Engineer: What is the target?

Analyst: It is Immunity protein 26 of a polymorphic toxin system from Actinomycetes, possibly just one domain. The site spans two helical patches and nearby loops, including the N-terminus.

Engineer: The target sequence is MVRQRPKLGDVFVVPLDDGKFGVGQVVGTYGKESYFFAIFDVVIPLEHANRQAVEAVDRPVLFLALSMDAKLYAGHWRVVGQEPVPPEVPLPAYKEAVGSPPNFEVVDYSGTRRRPATAAEAHTLPNRKVVAPVRVEKALRAHLGLEPWLDAFNELRPEGRATTADLFNRR

The starting design, a 76-residue minibinder, is GEKLYPRDEAEVYIFQFVADLFEENNESVEDVGVTSEELREYVRRFFSKPSKGLWTYEDQLALARKIKAEIRKDHQ

In silico complex, binder last:
């Protein structure tokens, strides 16, 4: 059964060669068509996929990508459960140019919170980018040595990226 | 199998399938100089003729391949 729309917390499996699976979770949304996927640093065997997949949400986040749901729609990635999103998922923050001439704002992962950017933030924060789900799948395969690592995969790693929590929450 | 999809739903996913087809070859539509808005226009162009409004997954994928080929021809 092909899932029409993924929901927050949906846990899904990403097929790998040799009957093994990667695991991801829908950890946020942006607009009507875009989703944040966390890919966890875990590989599970086929015979245990559903049972082990939902436990994987506590594993380290390997990749965190703003993407779209074509692989879920097509049934290539398959939802196998739903779990609360861990609060430690490092959802990013971005800059956006506003106006003409442009000023920059800091924008949270969902687009709902905004504030003026400092000059340093305007210089260093990334623009929002939506990536195709195949890039996420190929990055996971490259991480596991199944194909070459490409420079385009580097931006999928959450390390070193500014987060919504750091830029909008008091902590 | 034989699930049929409304035209407006199919159109949304054909856009994504084209992007994925480029990524399967270690490219992006951006690498070939096509913006997201231009890609939507390519998709819309192939929907310019009336159709039944219901599509199989294979119909959508076949159209995505044709669109990728047209983009490749235009942007070589």
């Amino acid at each position: 059964m092909v899932r029409q729309r993924p929901k927050l917390g949906d846990v899904f499996v990403v097929p790998l060669d040799d009957g093994k699976f990667g695991v991801g979770q829908v950890v946020g949304t942006y607009g009507k068509e875009s989703y944040f996927f966390a890919i966890f640093d875990v590989v599970i065997p086929l015979e245990h996929a559903n049972r082990q997949a939902v436990e994987a949400v506590d594993r380290p986040v390997l990749f965190l990508a703003l993407s779209m749901d074509a692989k879920l729609y097509a049934g290539h990635w398959r939802v196998v459960g739903q779990e609360p999103v861990p609060p430690e998922v490092p959802l990013p923050a971005y800059k956006e140019a506003v106006g003409s001439p442009p000023n920059f704002e800091v924008v949270d992962y969902s687009g709902t919170r905004r504030r003026p950017a400092t000059a340093a933030e305007a210089h260093t924060l990334p623009n929002r980018k939506v990536v195709a789900p195949v890039r996420v799948e190929k990055a996971l395969r490259a991480h596991l040595g199944l194909e070459p690592w490409l420079d385009a995969f580097n931006e999928l790693r959450p390390e070193g990226r500014a987060t919504t929590a750091d830029l909008f929450n008091r902590r | 199998g034989e699930k049929l999809y409304p035209r407006d739903e199919a159109e949304v996913y054909i856009f994504q399938f084209v992007a994925d087809l480029f990524e399967e070859n270690n490219e992006s539509v951006e690498d070939v100089g096509v913006t997201s808005e231009e890609l939507r226009e390519y998709v819309r162009r192939f929907f310019s003729k009336p159709s039944k409004g219901l599509w199989t997954y294979e119909d959508q994928l076949a159209l995505a391949r044709k669109i990728k080929a047209e983009i490749r021809k235009d942007h070589q």

How does it sit?

Analyst: Mainly through its first helix, which runs from target Tyr73 and Ala70 toward Val134 and Arg135. All structures and binding outcomes here are computed predictions, not measurements.

Engineer: What do p.Glu9Leu and p.Glu24Asp do, in that helix?

Analyst: Together they are predicted to be harmful. Leu9 adds target Arg3 to its Tyr73 contact, but the shorter Asp24 only grazes target Val134. The binder shifts, and its Gln16 loses hydrogen bonds to the backbone of target Asp69 and Ala70.

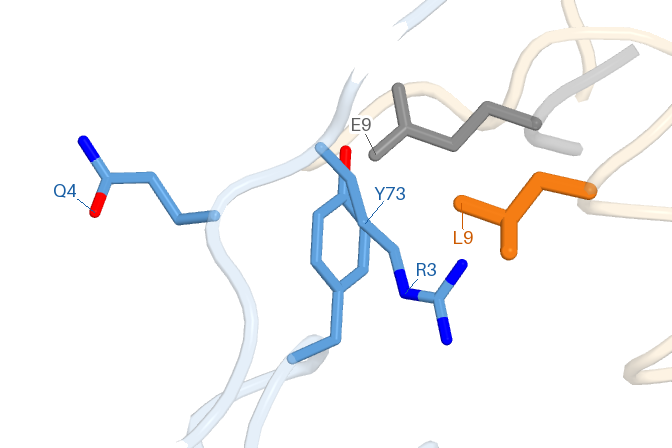
The p.Glu9Leu change near target Arg3 and Tyr73, with the old side chain gray, the new orange and target residues blue. These views use one predicted model apiece and draw its polar contacts as dashes; a bond that most other predictions lack is treated as absent in the text.

Engineer: And p.Lys3Leu with p.Tyr5Phe, in the opening loop?

Analyst: This pair is predicted to be harmful. Leu3 reaches target Met1 and Phe5 stays against target Tyr73, but binder Glu9 leaves that ring and Gln16 loses its bond to the target's Asp69 backbone.

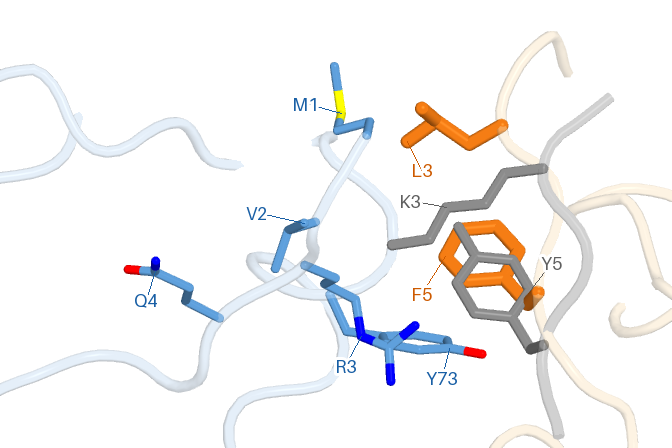
The p.Tyr5Phe and p.Lys3Leu changes near target Met1, Arg3 and Tyr73.

Engineer: What about p.Tyr13Trp with p.Phe17Leu, mid-helix?

Analyst: The predicted effect is very harmful. Both original rings lie against target Ala70 and Tyr73, and Tyr13 hydrogen-bonds to target Asp69. The variant has no reliable placement, so neither change can be singled out.

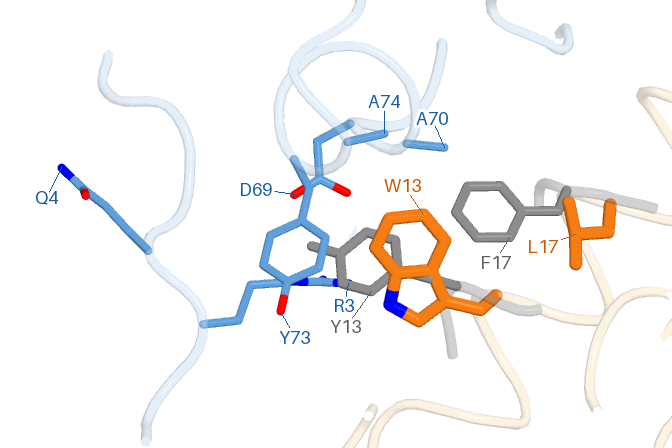
The p.Tyr13Trp and p.Phe17Leu changes near target Asp69, Ala70 and Tyr73.

Engineer: How do p.Glu9Ile and p.Asp20Met fare?

Analyst: They are predicted to be helpful, and this variant becomes the parent. Ile9 touches target Arg3 as well as Tyr73. Met20 gives up a hydrogen bond to the target's Val134 backbone but nestles against Lys71, Pro133 and Val134. Binder Tyr13 and Gln16 gain hydrogen bonds to target Arg3 and Asp69, respectively. Greasy side chains may suit these spots better than acids, which are costly to bury.

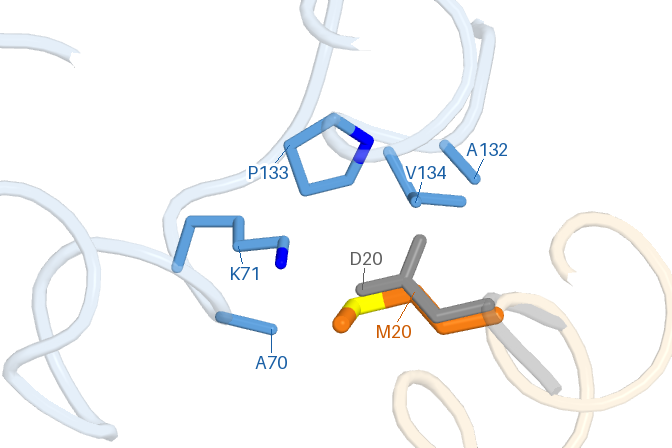
The p.Asp20Met change near target Lys71, Pro133 and Val134.

Engineer: What of p.Glu27Thr in a loop and p.Ser48Lys in the second helix?

Analyst: They are predicted to be harmless, with no real gain, so the parent stays. Neither position holds a lasting target contact before or after.

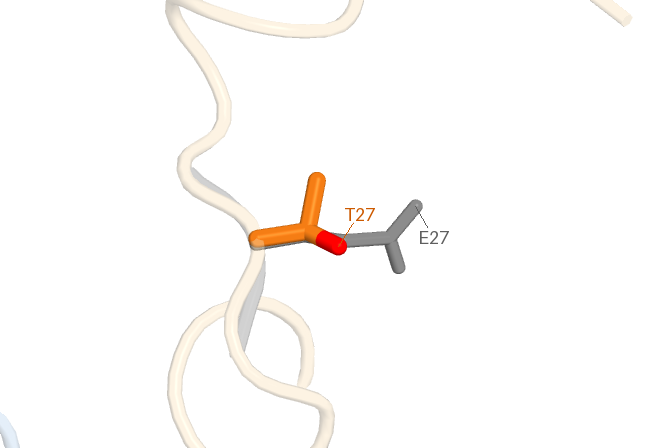
The p.Glu27Thr change, with no target residue near enough to draw.

Engineer: Back in the first helix, p.Val12Thr with p.Tyr13Leu?

Analyst: That combination is predicted to be very harmful. Position 12 only brushes the target either way. Leu13 still meets target Ala70 and Tyr73 but cannot make tyrosine's hydrogen bonds to Arg3 and Asp69. Binder Phe17 and Gln60 also lose target Tyr73, suggesting that the surrounding cluster loosens.

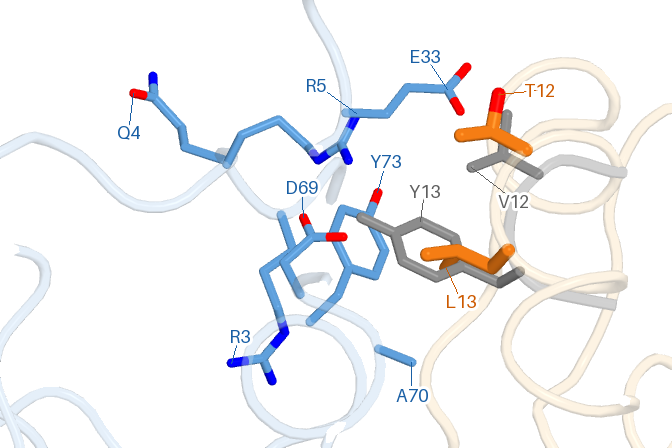
The p.Tyr13Leu and p.Val12Thr changes near target Arg3, Glu33, Asp69 and Tyr73.

Engineer: And p.Phe17Ile with p.Met20Tyr?

Analyst: The prediction is very harmful, with no dependable binding position. Phe17's ring against target Ala70 and Tyr73 is gone, and a stiff ring replaces the flexible Met20 beside target Pro133. Either could spoil the fit.

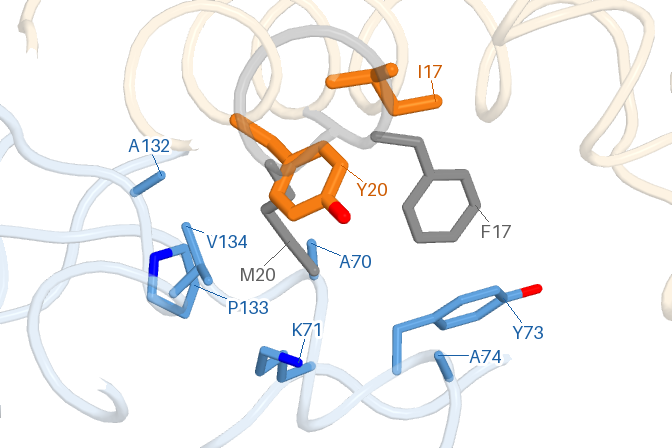
The p.Met20Tyr and p.Phe17Ile changes near target Ala70, Tyr73, Pro133 and Val134.

Engineer: What about p.Tyr13Phe with p.Tyr57Phe, the latter in the third helix?

Analyst: Removing both hydroxyls is predicted to be very harmful. Phe13 still lies against target Asp69, Ala70 and Tyr73, but the hydrogen bonds to Arg3 and Asp69 vanish. Phe57 keeps target Ala74 and loses the bond to His76. Ring packing alone seems insufficient for at least one position.

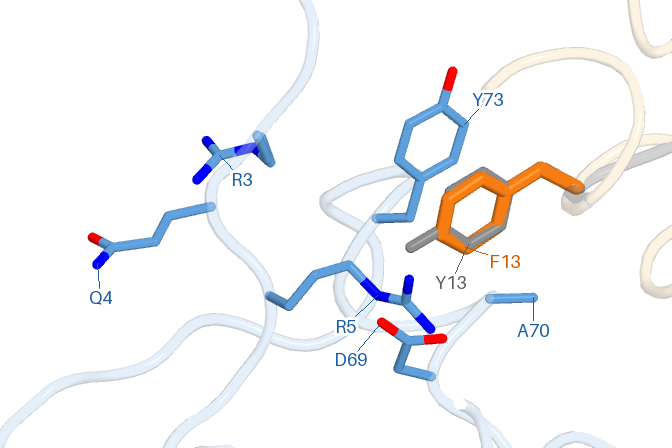
The p.Tyr13Phe change near target Arg3, Asp69, Ala70 and Tyr73.

Engineer: What does p.Gln16Met do alone?

Analyst: It is predicted to be very harmful. Gln16 hydrogen-bonds to target Asp69 and to the backbone there and at Ala70. Methionine keeps touching target Met68 and Ala70 and adds Ala132, but lacks the amide, probably leaving those polar groups without a partner.

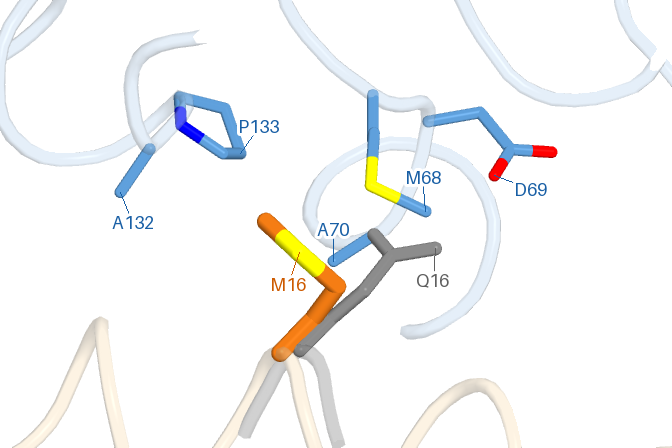
The p.Gln16Met change near target Met68, Asp69, Ala70 and Ala132.

Engineer: And p.Ile9Leu?

Analyst: This swap is predicted to be harmful. Both isomers touch target Arg3 and Tyr73, so the contacts do not explain it.

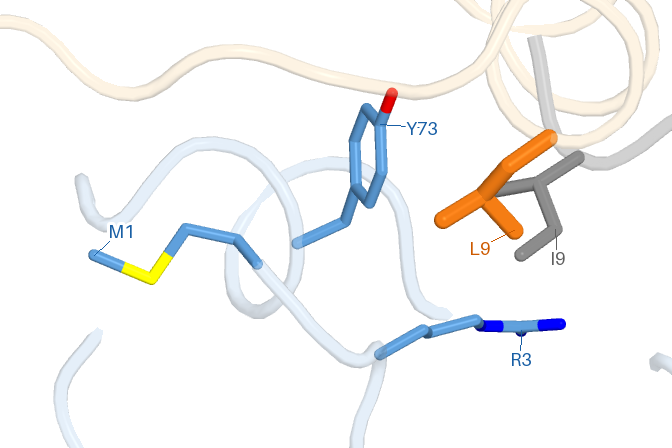
The p.Ile9Leu change near target Arg3 and Tyr73.

Engineer: How about p.Ser51Gly, in a loop, with p.Tyr57Ile?

Analyst: The pair is predicted to be helpful and is carried forward in a new parent. Position 51 has no stable target contact either way. Ile57 gives up the hydrogen bond to target His76 but touches Tyr73 as well as Ala74. That bond looks dispensable, which points toward position 13 in the earlier double hydroxyl loss. The gain here could come from either change.

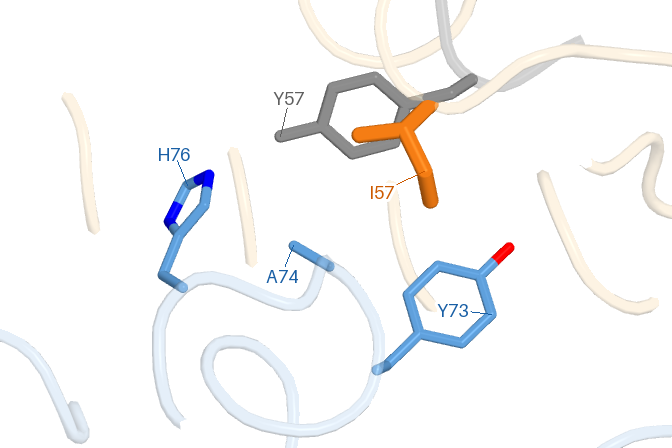
The p.Tyr57Ile change near target Tyr73, Ala74 and His76.

Engineer: Then p.Phe17His with p.Ile57Arg?

Analyst: These are predicted to be very harmful. The parent's Phe17 and Ile57 both cover target Tyr73 and Ala74, whereas the variant cannot be placed with confidence. Polar and charged replacements probably suit this largely nonpolar patch poorly.

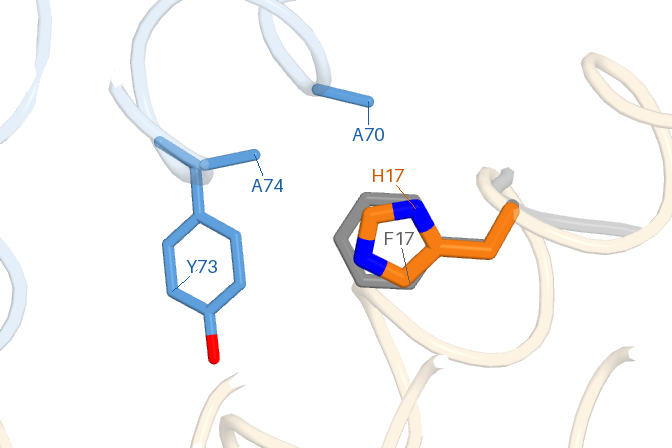
The p.Phe17His change, overlaid on the parent's pose, near target Ala70, Tyr73 and Ala74.

Engineer: What happens with p.Val29Pro, in the loop after the first helix?

Analyst: It is predicted to be harmless, leaving things about level, and is not kept. Neither residue engages the target consistently.

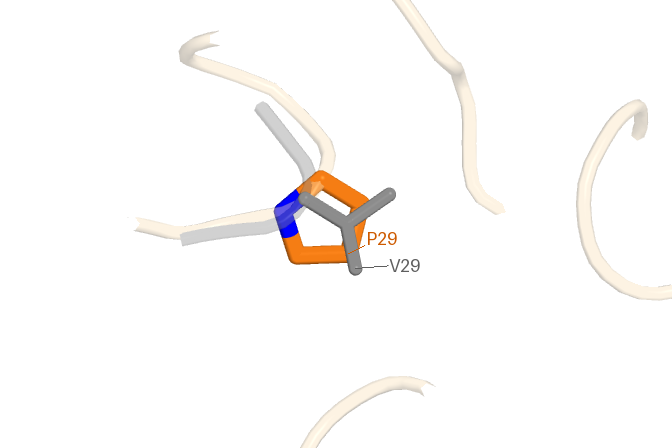
The p.Val29Pro change, with no target residue near enough to draw.

Engineer: And p.Ile9Thr?

Analyst: Threonine is predicted to be harmless but no improvement, so Ile9 stays. It keeps the contacts with target Arg3 and Tyr73. Both residues branch at the beta carbon and leucine does not, so shape may matter more here than greasiness.

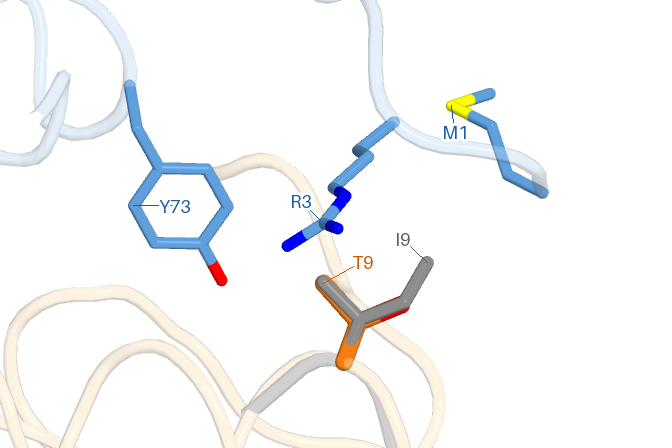
The p.Ile9Thr change near target Arg3 and Tyr73.

Engineer: What about p.Tyr5Leu with p.Val12Lys?

Analyst: Together they are predicted to be very harmful. Leu5 only skims target Met1 and Tyr73, where tyrosine packs. Lys12 reaches target Glu33 but sits near the target's positive Arg5, which likely repels it. Binder Ile9 also loses target Tyr73, and Tyr13 stops packing against target Arg3.

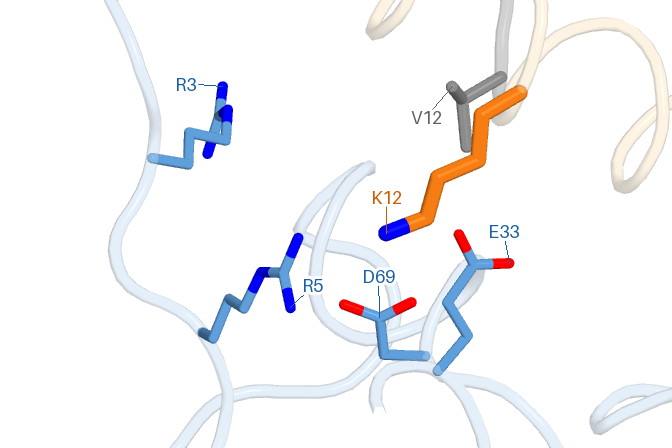
The p.Val12Lys change near target Arg3, Arg5 and Glu33.

Engineer: And p.Ala19Arg, in the first helix?

Analyst: That change is predicted to be helpful and is kept. Alanine makes no lasting contact, while arginine reaches target Met68, plausibly using its long hydrocarbon stem. Binder Met20 and Glu23 gain contacts with target Ala132, and Pro6 meets target Met1, though Glu23 leaves Val134.

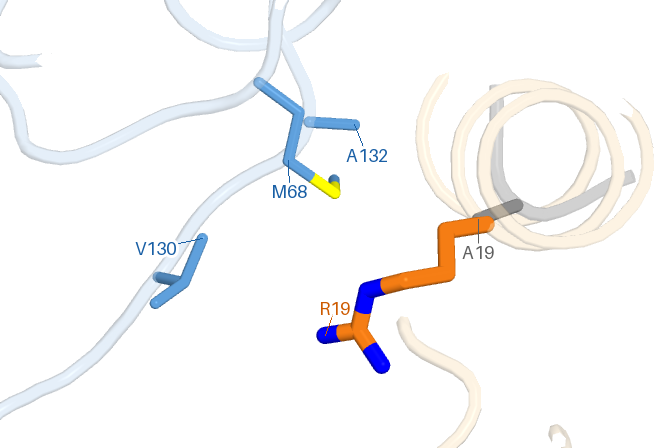
The p.Ala19Arg change near target Met68, Val130 and Ala132.

Engineer: Which design is best overall?

Analyst: That last variant, carrying p.Glu9Ile, p.Ala19Arg, p.Asp20Met, p.Ser51Gly and p.Tyr57Ile. It is predicted to be far better than the start, with a confidently modelled interface.

Its sequence is GEKLYPRDIAEVYIFQFVRMLFEENNESVEDVGVTSEELREYVRRFFSKPGKGLWTIEDQLALARKIKAEIRKDHQ

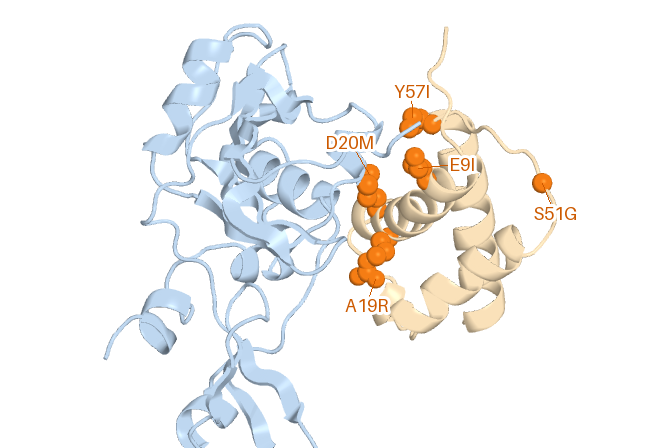
The final complex, with the target pale blue, the binder pale orange and side chains that differ from the start as orange spheres.

Engineer: So what does this target want from a binder?

Analyst: The predictions favor polar anchors surrounded by close nonpolar packing. Binder Gln16 supplies an amide for the target's Asp69 and Ala70 backbone, and Tyr13 a hydroxyl for target Arg3 and Asp69. Around target Tyr73, the favored binder has rings at 5 and 17, a beta-branched residue at 9 and isoleucine at 57, with Gln60 adding a hydrogen bond. Further along, it has flexible Met20 against target Pro133 and Val134, long Arg19 against Met68, and Glu23 in a salt bridge with Arg135, though Glu23 and Gln60 are never varied.

The predictions argue against methionine at 16 and leucine at 9. From paired changes, and so less certainly, they also discourage replacing Tyr13 or Phe17, placing positive charge beside target Arg5, and putting polar groups over target Tyr73 and Ala74 at binder positions 17 and 57.